The target was the uncharacterized protein YhcO from Escherichia coli O157:H7.

Target sequence: MNIYTFDFDEIESQEDFYRDFSQTFGLAKDKVRDLDSLWDVLMNDVLPLPLEIEFVHLGEKTRRRFGALILLFDEAEEELEGHLRFNVRH

Starting antibody Fv, numbered sequentially along each chain: VH: QVQLVQSGAEVKKPGASVKVSCKASGYTFTKYSINWVRQAPGQGLEWMGDIDIDDGTTQYDKKFQGRVTMTRDTSISTAYMELSRLRSDDTAVYYCARDVNFKLLRGTLDVWGQGTTVTVSS VL: DIQMTQSPSFLSASVGDRVTITCRASQGISSYLAWYQQKPEKAPKRLIYADGYLSSGVPSRFSGSGSGTEFTLTISSLQPEDFATYYCQQAYSRPLTFGQGTKLEIK

Predicted starting complex, target first:
């Protein structure tokens, strides 16, 4: 199972995350640009499952700012029955 | 491309039933819900119910309870809505719409079918 | 059931105007509120979900705000393609319910 790490010391906005996510998985420009399109990519057999997504360097302020992303990946892990794993550190 | 394509217009007599189909493409059908919403001529939008495509669980508005049945066939990515004992006030455009199964988005309808006109007249 | 009441029912405005449409829920719905645009003989199109999040491809002149029971849709500079009927819809609980609609017409 491959682990893909996203560093929130370097990610400052949701747009930064979408860009980095798209680069990580080789997705076309604008395929992931909001919560809707991110959910679609996770649910529609686009990614090489099984895999793990890891958010690192998430402080309290950053956790609040990215709360919707965290919730989305938590729910995706449940919906995909653990074939997507999601972990947050710090 | 995510798309919902509905069956064609229907003309029915009072007392009959109608079954409208909604074929999904461009996404993993079982990972979403399908809602059915109707609109009488010149009127607003009225939610009828939804079906969880994965497990087939349904919820209906009490107005339609006992007359509506929502089903799906996952082998052909198609949802169905059947309304029985039709009355003239069931004349409407019937839409299927995709419900995104993520907490912040749940219950909002991101993709709609083109609509199916059902006319109930003597 | 949660009743959604929109105001106004009809709105006449000119291109370039700032318009607001309000939606009131009969009980608290947190931020589980969506806005739809519908043009004649077309299916509705979702504009906004979770109160303030824009759907993909929706111009930034559209914005949503509010929480609890009072919500607004704002169009900051009205364009010719924005003349349509607008619906709010609560997604807090079943049955899902829509406002009665606001028809936005050219002045």
């Amino acid at each position: 199972m491959n682990i893909y790490t996203f560093d929130f010391d370097e990610i400052e906005s949701q747009e930064d995350f979408y860009r980095d996510f798209s680069q990580t998985f080789g997705l076309a420009k604008d395929k992931v640009r909001d919560l809707d399109s991110l959910w679609d990519v996770l649910m529609n057999d686009v990614l090489p499952l099984p895999l793990e997504i890891e958010f690192v360097h998430l402080g309290e302020k950053t956790r609040r700012r990215f709360g919707a992303l965290i919730l989305l990946f938590d729910e995706a892990e449940e919906e995909l029955e653990g074939h997507l794993r999601f972990n947050v550190r710090h | 491309q995510v798309q919902l394509v509905q069956s064609g217009a229907e003309v029915k007599k009072p007392g009959a039933s109608v079954k409208v189909s909604c074929k999904a493409s461009g996404y993993t059908f079982t990972k979403y819900s399908i809602n059915w919403v109707r609109q009488a001529p010149g009127q607003g939008l009225e939610w009828m119910g939804d079906i969880d495509i994965d497990d087939g669980t349904t919820q209906y508005d009490k107005k339609f309870q006992g007359r509506v049945t929502m089903t799906r066939d996952t082998s052909i990515s198609t949802a169905y809505m059947e309304l029985s004992r039709l009355r003239s006030d069931d004349t409407a455009v019937y839409y299927c719409a995709r419900d995104v199964n993520f907490k912040l988005l749940r219950g909002t309808l991101d993709v709609w079918g083109q609509g199916t006109t059902v006319t109930v007249s003597s | 059931d949660i009743q959604m009441t929109q105001s106004p029912s009809f709105l006449s405005a000119s291109v370039g105007d700032r318009v607001t449409i309000t939606c009131r829920a009969s009980q608290g719905i947190s931020s589980y509120l969506a806005w739809y645009q519908q043009k004649p003989e077309k299916a509705p199109k979702r504009l906004i979900y979770a109160d303030g999040y824009l759907s993909s491809g929706v111009p930034s002149r559209f914005s949503g705000s509010g929480s609890g029971t009072e919500f607004t849709l704002t169009i900051s500079s009205l364009q010719p393609e924005d003349f349509a009927t607008y619906y709010c819809q609560q997604a807090y609980s079943r049955p899902l319910t829509f406002g009665q609609g606001t028809k936005l017409e050219i002045k």

All structures and binding effects described here were computed, not measured.

## Design 1: VH Lys31Tyr

VH Lys31Tyr, modelled against the target, gave a loss in affinity. The CDR-H1 lysine had rested against target Met43 and Glu79 and hydrogen-bonded to the Glu79 backbone. Tyrosine yielded no reliable structure; perhaps a rigid ring could not replace a flexible, positive side chain beside an acid. The starting Fv remained the template.

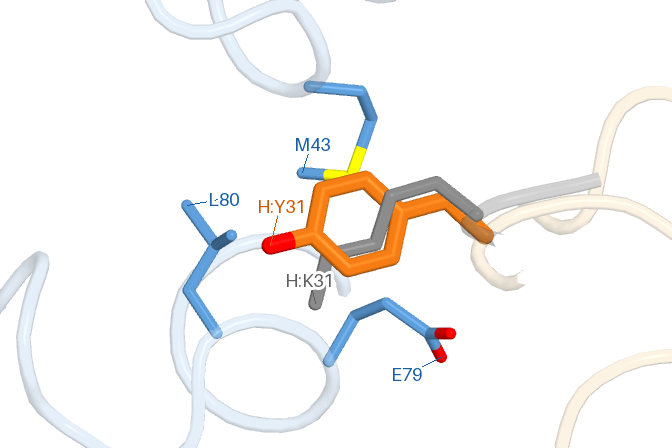
VH Lys31Tyr, with the old side chain gray, the new one orange, and target Met43, Glu79 and Leu80 blue. In every panel, a dashed line is a polar contact in that particular model; the text goes by what most predictions agree on, which may be fewer bonds.

## Design 2: VL Tyr49His

With VL Tyr49His applied, binding was predicted to go down. This framework tyrosine had lain against target Asp36, and the histidine variant could not be placed with confidence. The smaller, more polar ring may have covered that helix less well.

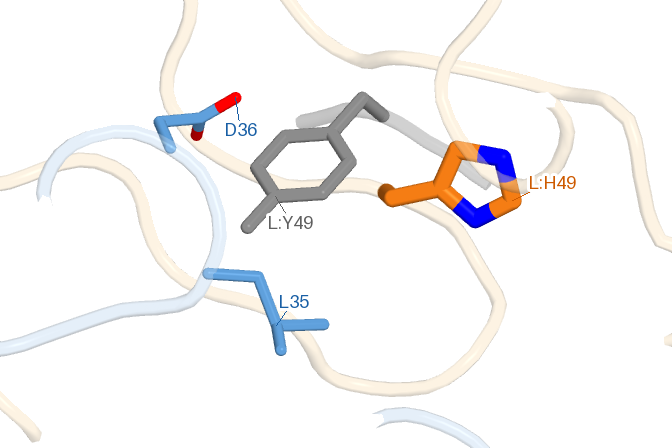
VL Tyr49His beside target Leu35 and Asp36.

## Design 3: VH Thr28Ile

The computed verdict on VH Thr28Ile was improved binding. In CDR-H1, threonine had hydrogen-bonded to target Asn44 and the Met43 backbone. Isoleucine kept only the bond from its own backbone to Asn44, but packed against target Asn44 and Asp45, while VH Lys31 stopped packing on target Glu79. Covering this loop apparently outweighed the lost polar contacts, and the design became the template.

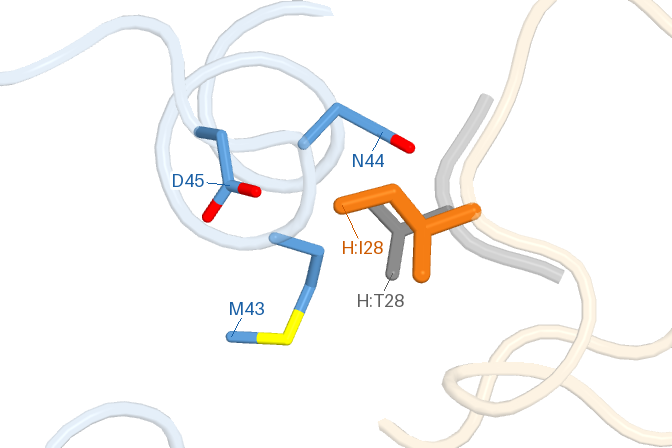
VH Thr28Ile with target Met43, Asn44 and Asp45.

## Design 4: VH Tyr27Leu

As I read the prediction, VH Tyr27Leu was a non-event for binding. Either side chain at this CDR-H1 position only grazed target Asn44. Contacts shifted elsewhere, including a new hydrogen bond from VH Asn101 to target Glu79, without evident net benefit, and the swap was dropped.

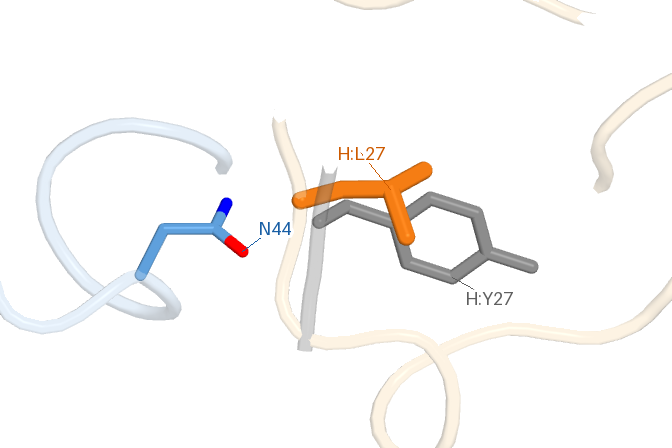
VH Tyr27Leu near target Asn44.

## Design 5: VH Lys31Asp

The thing to know about VH Lys31Asp is that it greatly weakened the modelled interaction. The template's lysine had leaned on target Met43, whereas aspartate left the binding mode uncertain. Reversing the charge near target Glu79 plausibly added repulsion to the loss of that packing.

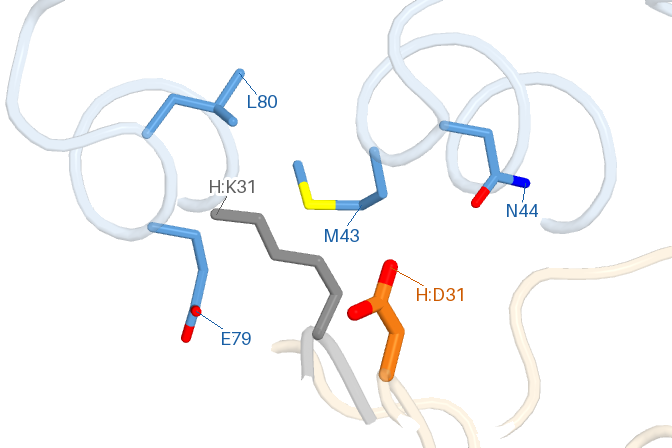
VH Lys31Asp with target Met43, Asn44, Glu79 and Leu80.

## Design 6: VH Tyr32Phe

The binder bearing VH Tyr32Phe fell far below the template in predicted binding. This CDR-H1 tyrosine had packed against target Trp39 and Met43 and hydrogen-bonded to Asp40 and Asn44. No trustworthy pose emerged with phenylalanine. Since it lacks only the hydroxyl, those hydrogen bonds were probably central.

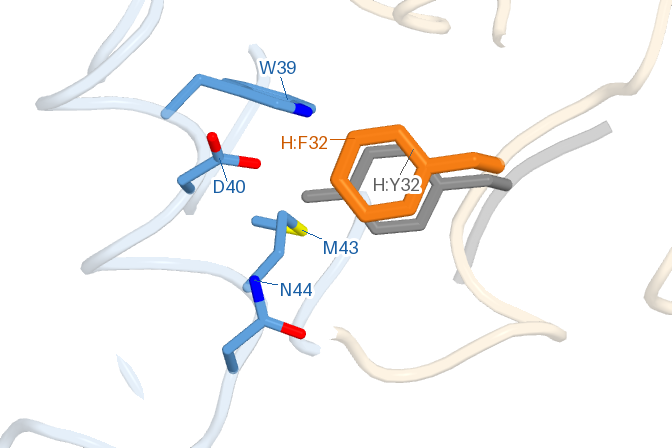
VH Tyr32Phe with target Trp39, Asp40, Met43 and Asn44.

## Design 7: VH Gly107Phe

VH Gly107Phe, evaluated against the target, gave a predicted gain in affinity. Neither residue at this CDR-H3 position held a lasting target contact, but VH Phe102 gained packing on target Leu35 while VH Tyr32 lost it on target Trp39. The effect looked indirect, perhaps a steadying of the loop once its flexible glycine was gone. The swap joined VH Ile28 in the template.

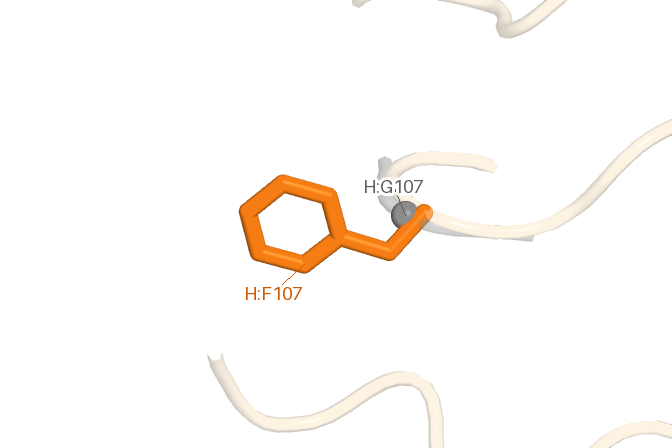
VH Gly107Phe, with no target residue close enough to draw.

## Design 8: VH Ile28Val

With VH Ile28Val in place, computed binding probably went down. Valine preserved the backbone hydrogen bond and packing with target Asn44 but, one carbon smaller, no longer reached Asp45. That could account for a loss, and isoleucine stayed.

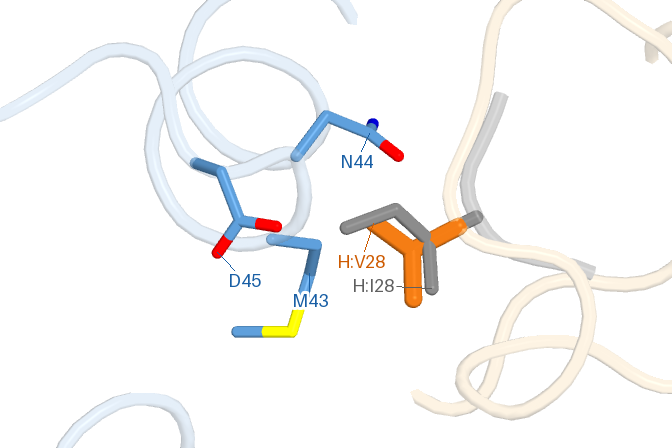
VH Ile28Val beside target Met43, Asn44 and Asp45.

## Design 9: VH Tyr32Leu

For VH Tyr32Leu, the predicted verdict was much worse binding. Tyrosine's hydrogen bonds to target Asp40 and Asn44 had persisted in the current template. A leucine side chain can make neither, and the variant had no dependable pose. As with phenylalanine, hydrophobic bulk alone seemed insufficient.

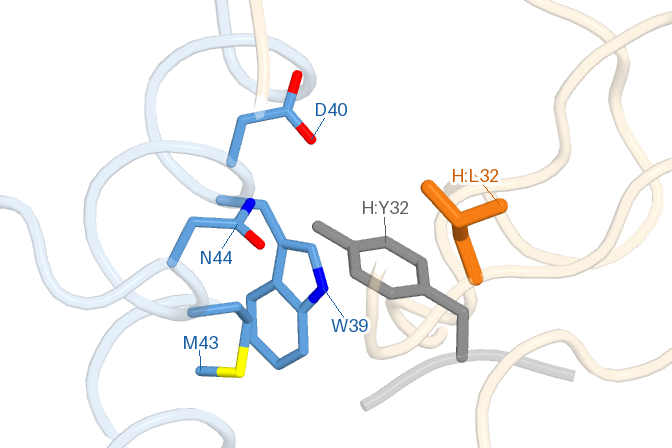
VH Tyr32Leu with target Trp39, Asp40, Met43 and Asn44.

## Design 10: VH Lys31Leu

To my eye, VH Lys31Leu was a large loss for predicted binding. Leucine might have mimicked the hydrocarbon stem that lysine laid against target Met43, yet no convincing complex resulted. With aromatic, acidic and aliphatic replacements all losing, I suspected that lysine's charge or flexible reach mattered.

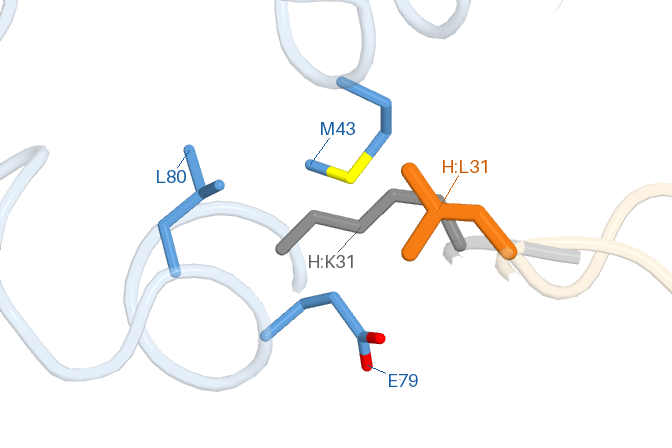
VH Lys31Leu near target Met43, Glu79 and Leu80.

## Design 11: VL Tyr53Arg

The main point about VL Tyr53Arg is that it weakened the computed interaction. Arginine, like the CDR-L2 tyrosine, touched target Leu35, but VH Phe102 lost its own contact there amid other shifts. An aromatic ring was presumably a better neighbor for that leucine than a charged group.

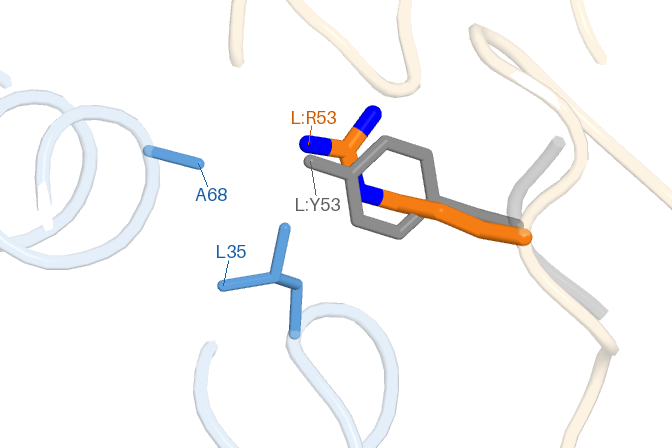
VL Tyr53Arg with target Leu35 and Ala68.

## Design 12: VH Val100Leu

The binder carrying VH Val100Leu was predicted to underperform the template. The CDR-H3 valine had simply sat against target Trp39. Leucine kept that contact, added a backbone hydrogen bond to it and reached target Asp36. However, VH Leu105 moved from Asp36 to target Leu35, which VH Phe102 no longer touched, so the extra bulk may have unsettled the loop.

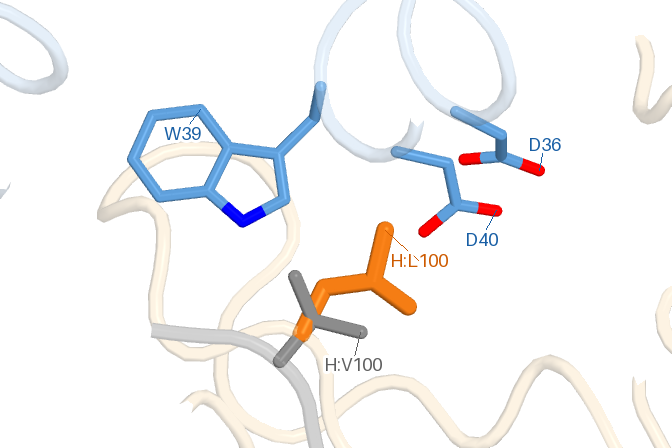
VH Val100Leu with target Asp36, Trp39 and Asp40.

## Design 13: VH Ile28Thr

The reversion VH Ile28Thr, modelled against the target, lost affinity. Threonine recovered its hydrogen bond to the target's Met43 backbone but gave up the packing on Asn44 and Asp45. This mirrored design 3 and again suggested that packing was worth more here than a hydroxyl.

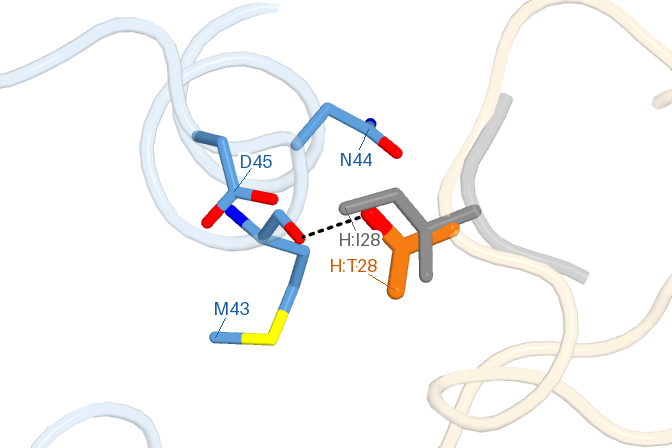
VH Ile28Thr beside target Met43, Asn44 and Asp45.

## Design 14: VL Asp51Lys

When VL Asp51Lys was applied, predicted binding went down. Neither residue at this CDR-L2 site engaged the target consistently. Contacts were reshuffled elsewhere, with VH Leu104 trading target Ala68 for Leu71, but none clearly explained the loss.

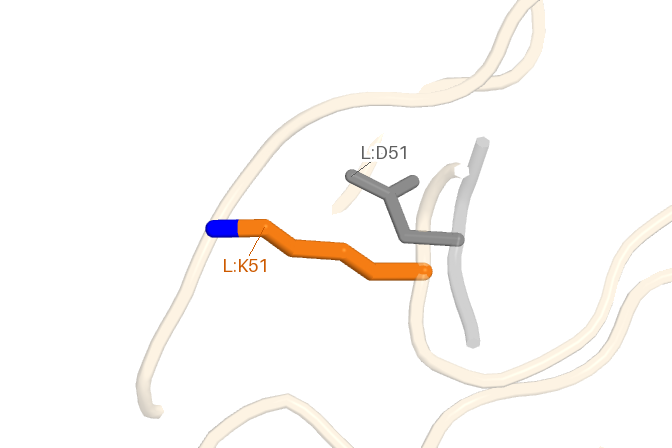
VL Asp51Lys, with no target residue near enough to show.

## Design 15: VH Leu105His

The modelled verdict on VH Leu105His was sharply worsened binding. This CDR-H3 leucine had nestled against target Asp36, and the histidine variant settled into no credible arrangement. Although histidine can pair with an acid, the site seemed to prefer an aliphatic shape.

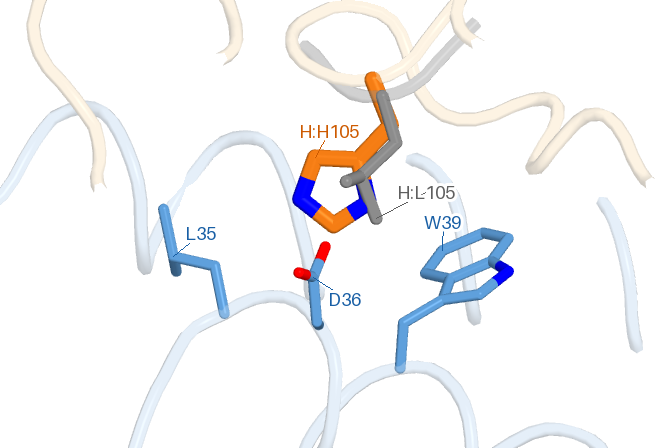
VH Leu105His with target Leu35, Asp36 and Trp39.

## Design 16: VH Ile28Leu

I read VH Ile28Leu as a loss for computed binding. Leucine retained the backbone hydrogen bond to target Asn44 and the packing on Asn44 and Asp45, so the local contacts did not explain the result. Isoleucine's branching next to the backbone may have given a better fit.

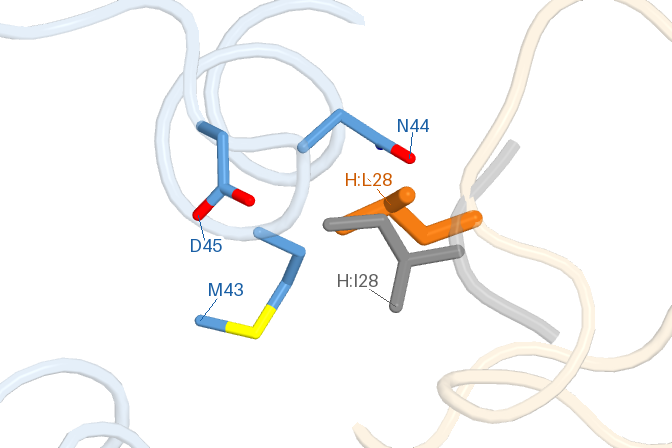
VH Ile28Leu near target Met43, Asn44 and Asp45.

## Design 17: VL Leu54His

The thing to note about VL Leu54His is that it left the predicted interaction about the same. The CDR-L2 leucine had brushed target Asp34, and histidine just as lightly met target Asp36. The position appeared peripheral, and the template kept leucine.

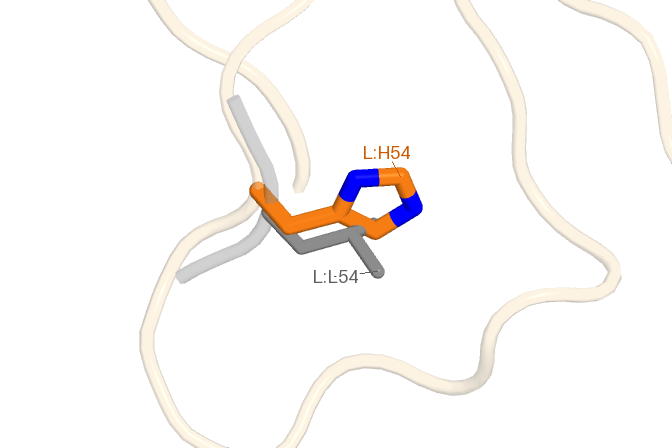
VL Leu54His, with no target residue within drawing range.

## Design 18: VH Asp110Ala

The binder with VH Asp110Ala far outperformed the template in predicted binding. The CDR-H3 aspartate had sat close to target Asp40, and in the starting Fv to Asp36 as well. Alanine merely skimmed Asp36, while VL Tyr49 shifted from that residue to target Leu35. Relief of charge repulsion was the likeliest explanation, and the swap was kept.

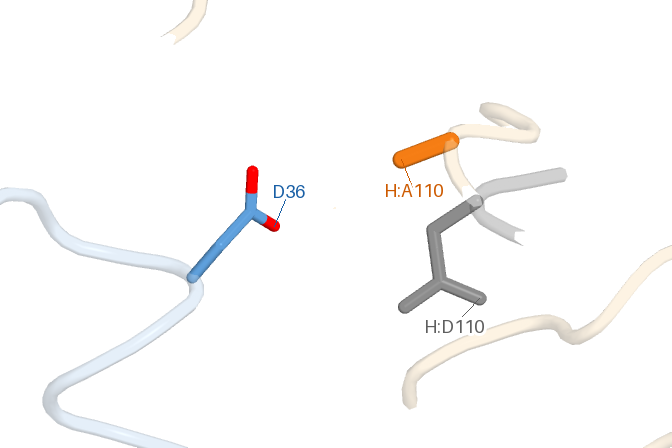
VH Asp110Ala beside target Asp36.

## The resulting Fv

The best design carried VH Thr28Ile/Gly107Phe/Asp110Ala with VL unchanged. It was predicted to bind far better than the starting Fv, through a confidently modelled interface.

Final sequence: VH: QVQLVQSGAEVKKPGASVKVSCKASGYIFTKYSINWVRQAPGQGLEWMGDIDIDDGTTQYDKKFQGRVTMTRDTSISTAYMELSRLRSDDTAVYYCARDVNFKLLRFTLAVWGQGTTVTVSS VL: DIQMTQSPSFLSASVGDRVTITCRASQGISSYLAWYQQKPEKAPKRLIYADGYLSSGVPSRFSGSGSGTEFTLTISSLQPEDFATYYCQQAYSRPLTFGQGTKLEIK

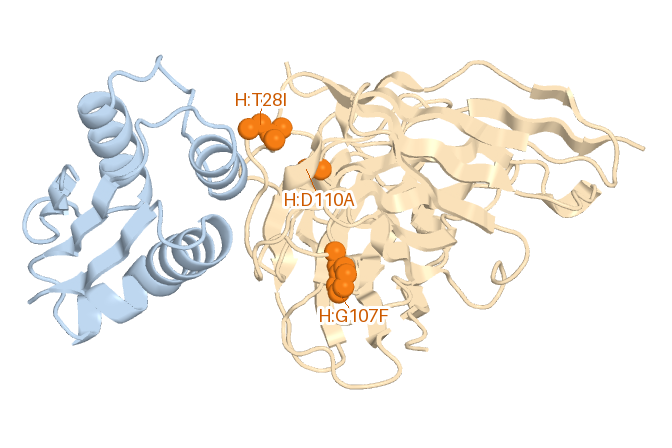
The whole final complex, with the target pale blue, the binder pale orange and side chains that differ from the start as orange spheres.

## What YhcO wants from a binder

The predictions favored hydrophobic CDR-H3 side chains against the target's helices. VH Phe102 spanned target Leu35, Trp39, Leu71, Leu72 and Glu75, supported by compact VH Val100 on Trp39, VH Leu104 on Ala68 and Leu71, and VH Leu105 on Asp36. The rings of VL Tyr49 and Tyr53 also covered target Leu35, and VH Phe107 seemed to help indirectly.

The target's acids were best met by positive or hydrogen-bonding partners. VH Arg98 formed a salt bridge with target Asp40, as VL Arg46 did with Asp36, while VH Asn101 and the VH Lys103 backbone bonded to target Glu79 and Glu75, respectively. At VH 110, small, neutral alanine was much preferred to aspartate. In CDR-H1, the models favored isoleucine at VH 28 against the target's Asn44–Asp45 loop, the VH Tyr32 hydroxyl for target Asp40 and Asn44, and lysine at VH 31, although it held no steady contact in the final complex.

The predictions argued against placing acids near the target's acids, enlarging VH Val100, putting histidine at VH 105 or VL 49, and adding positive charge indiscriminately, which lost ground at both VL 51 and VL 53.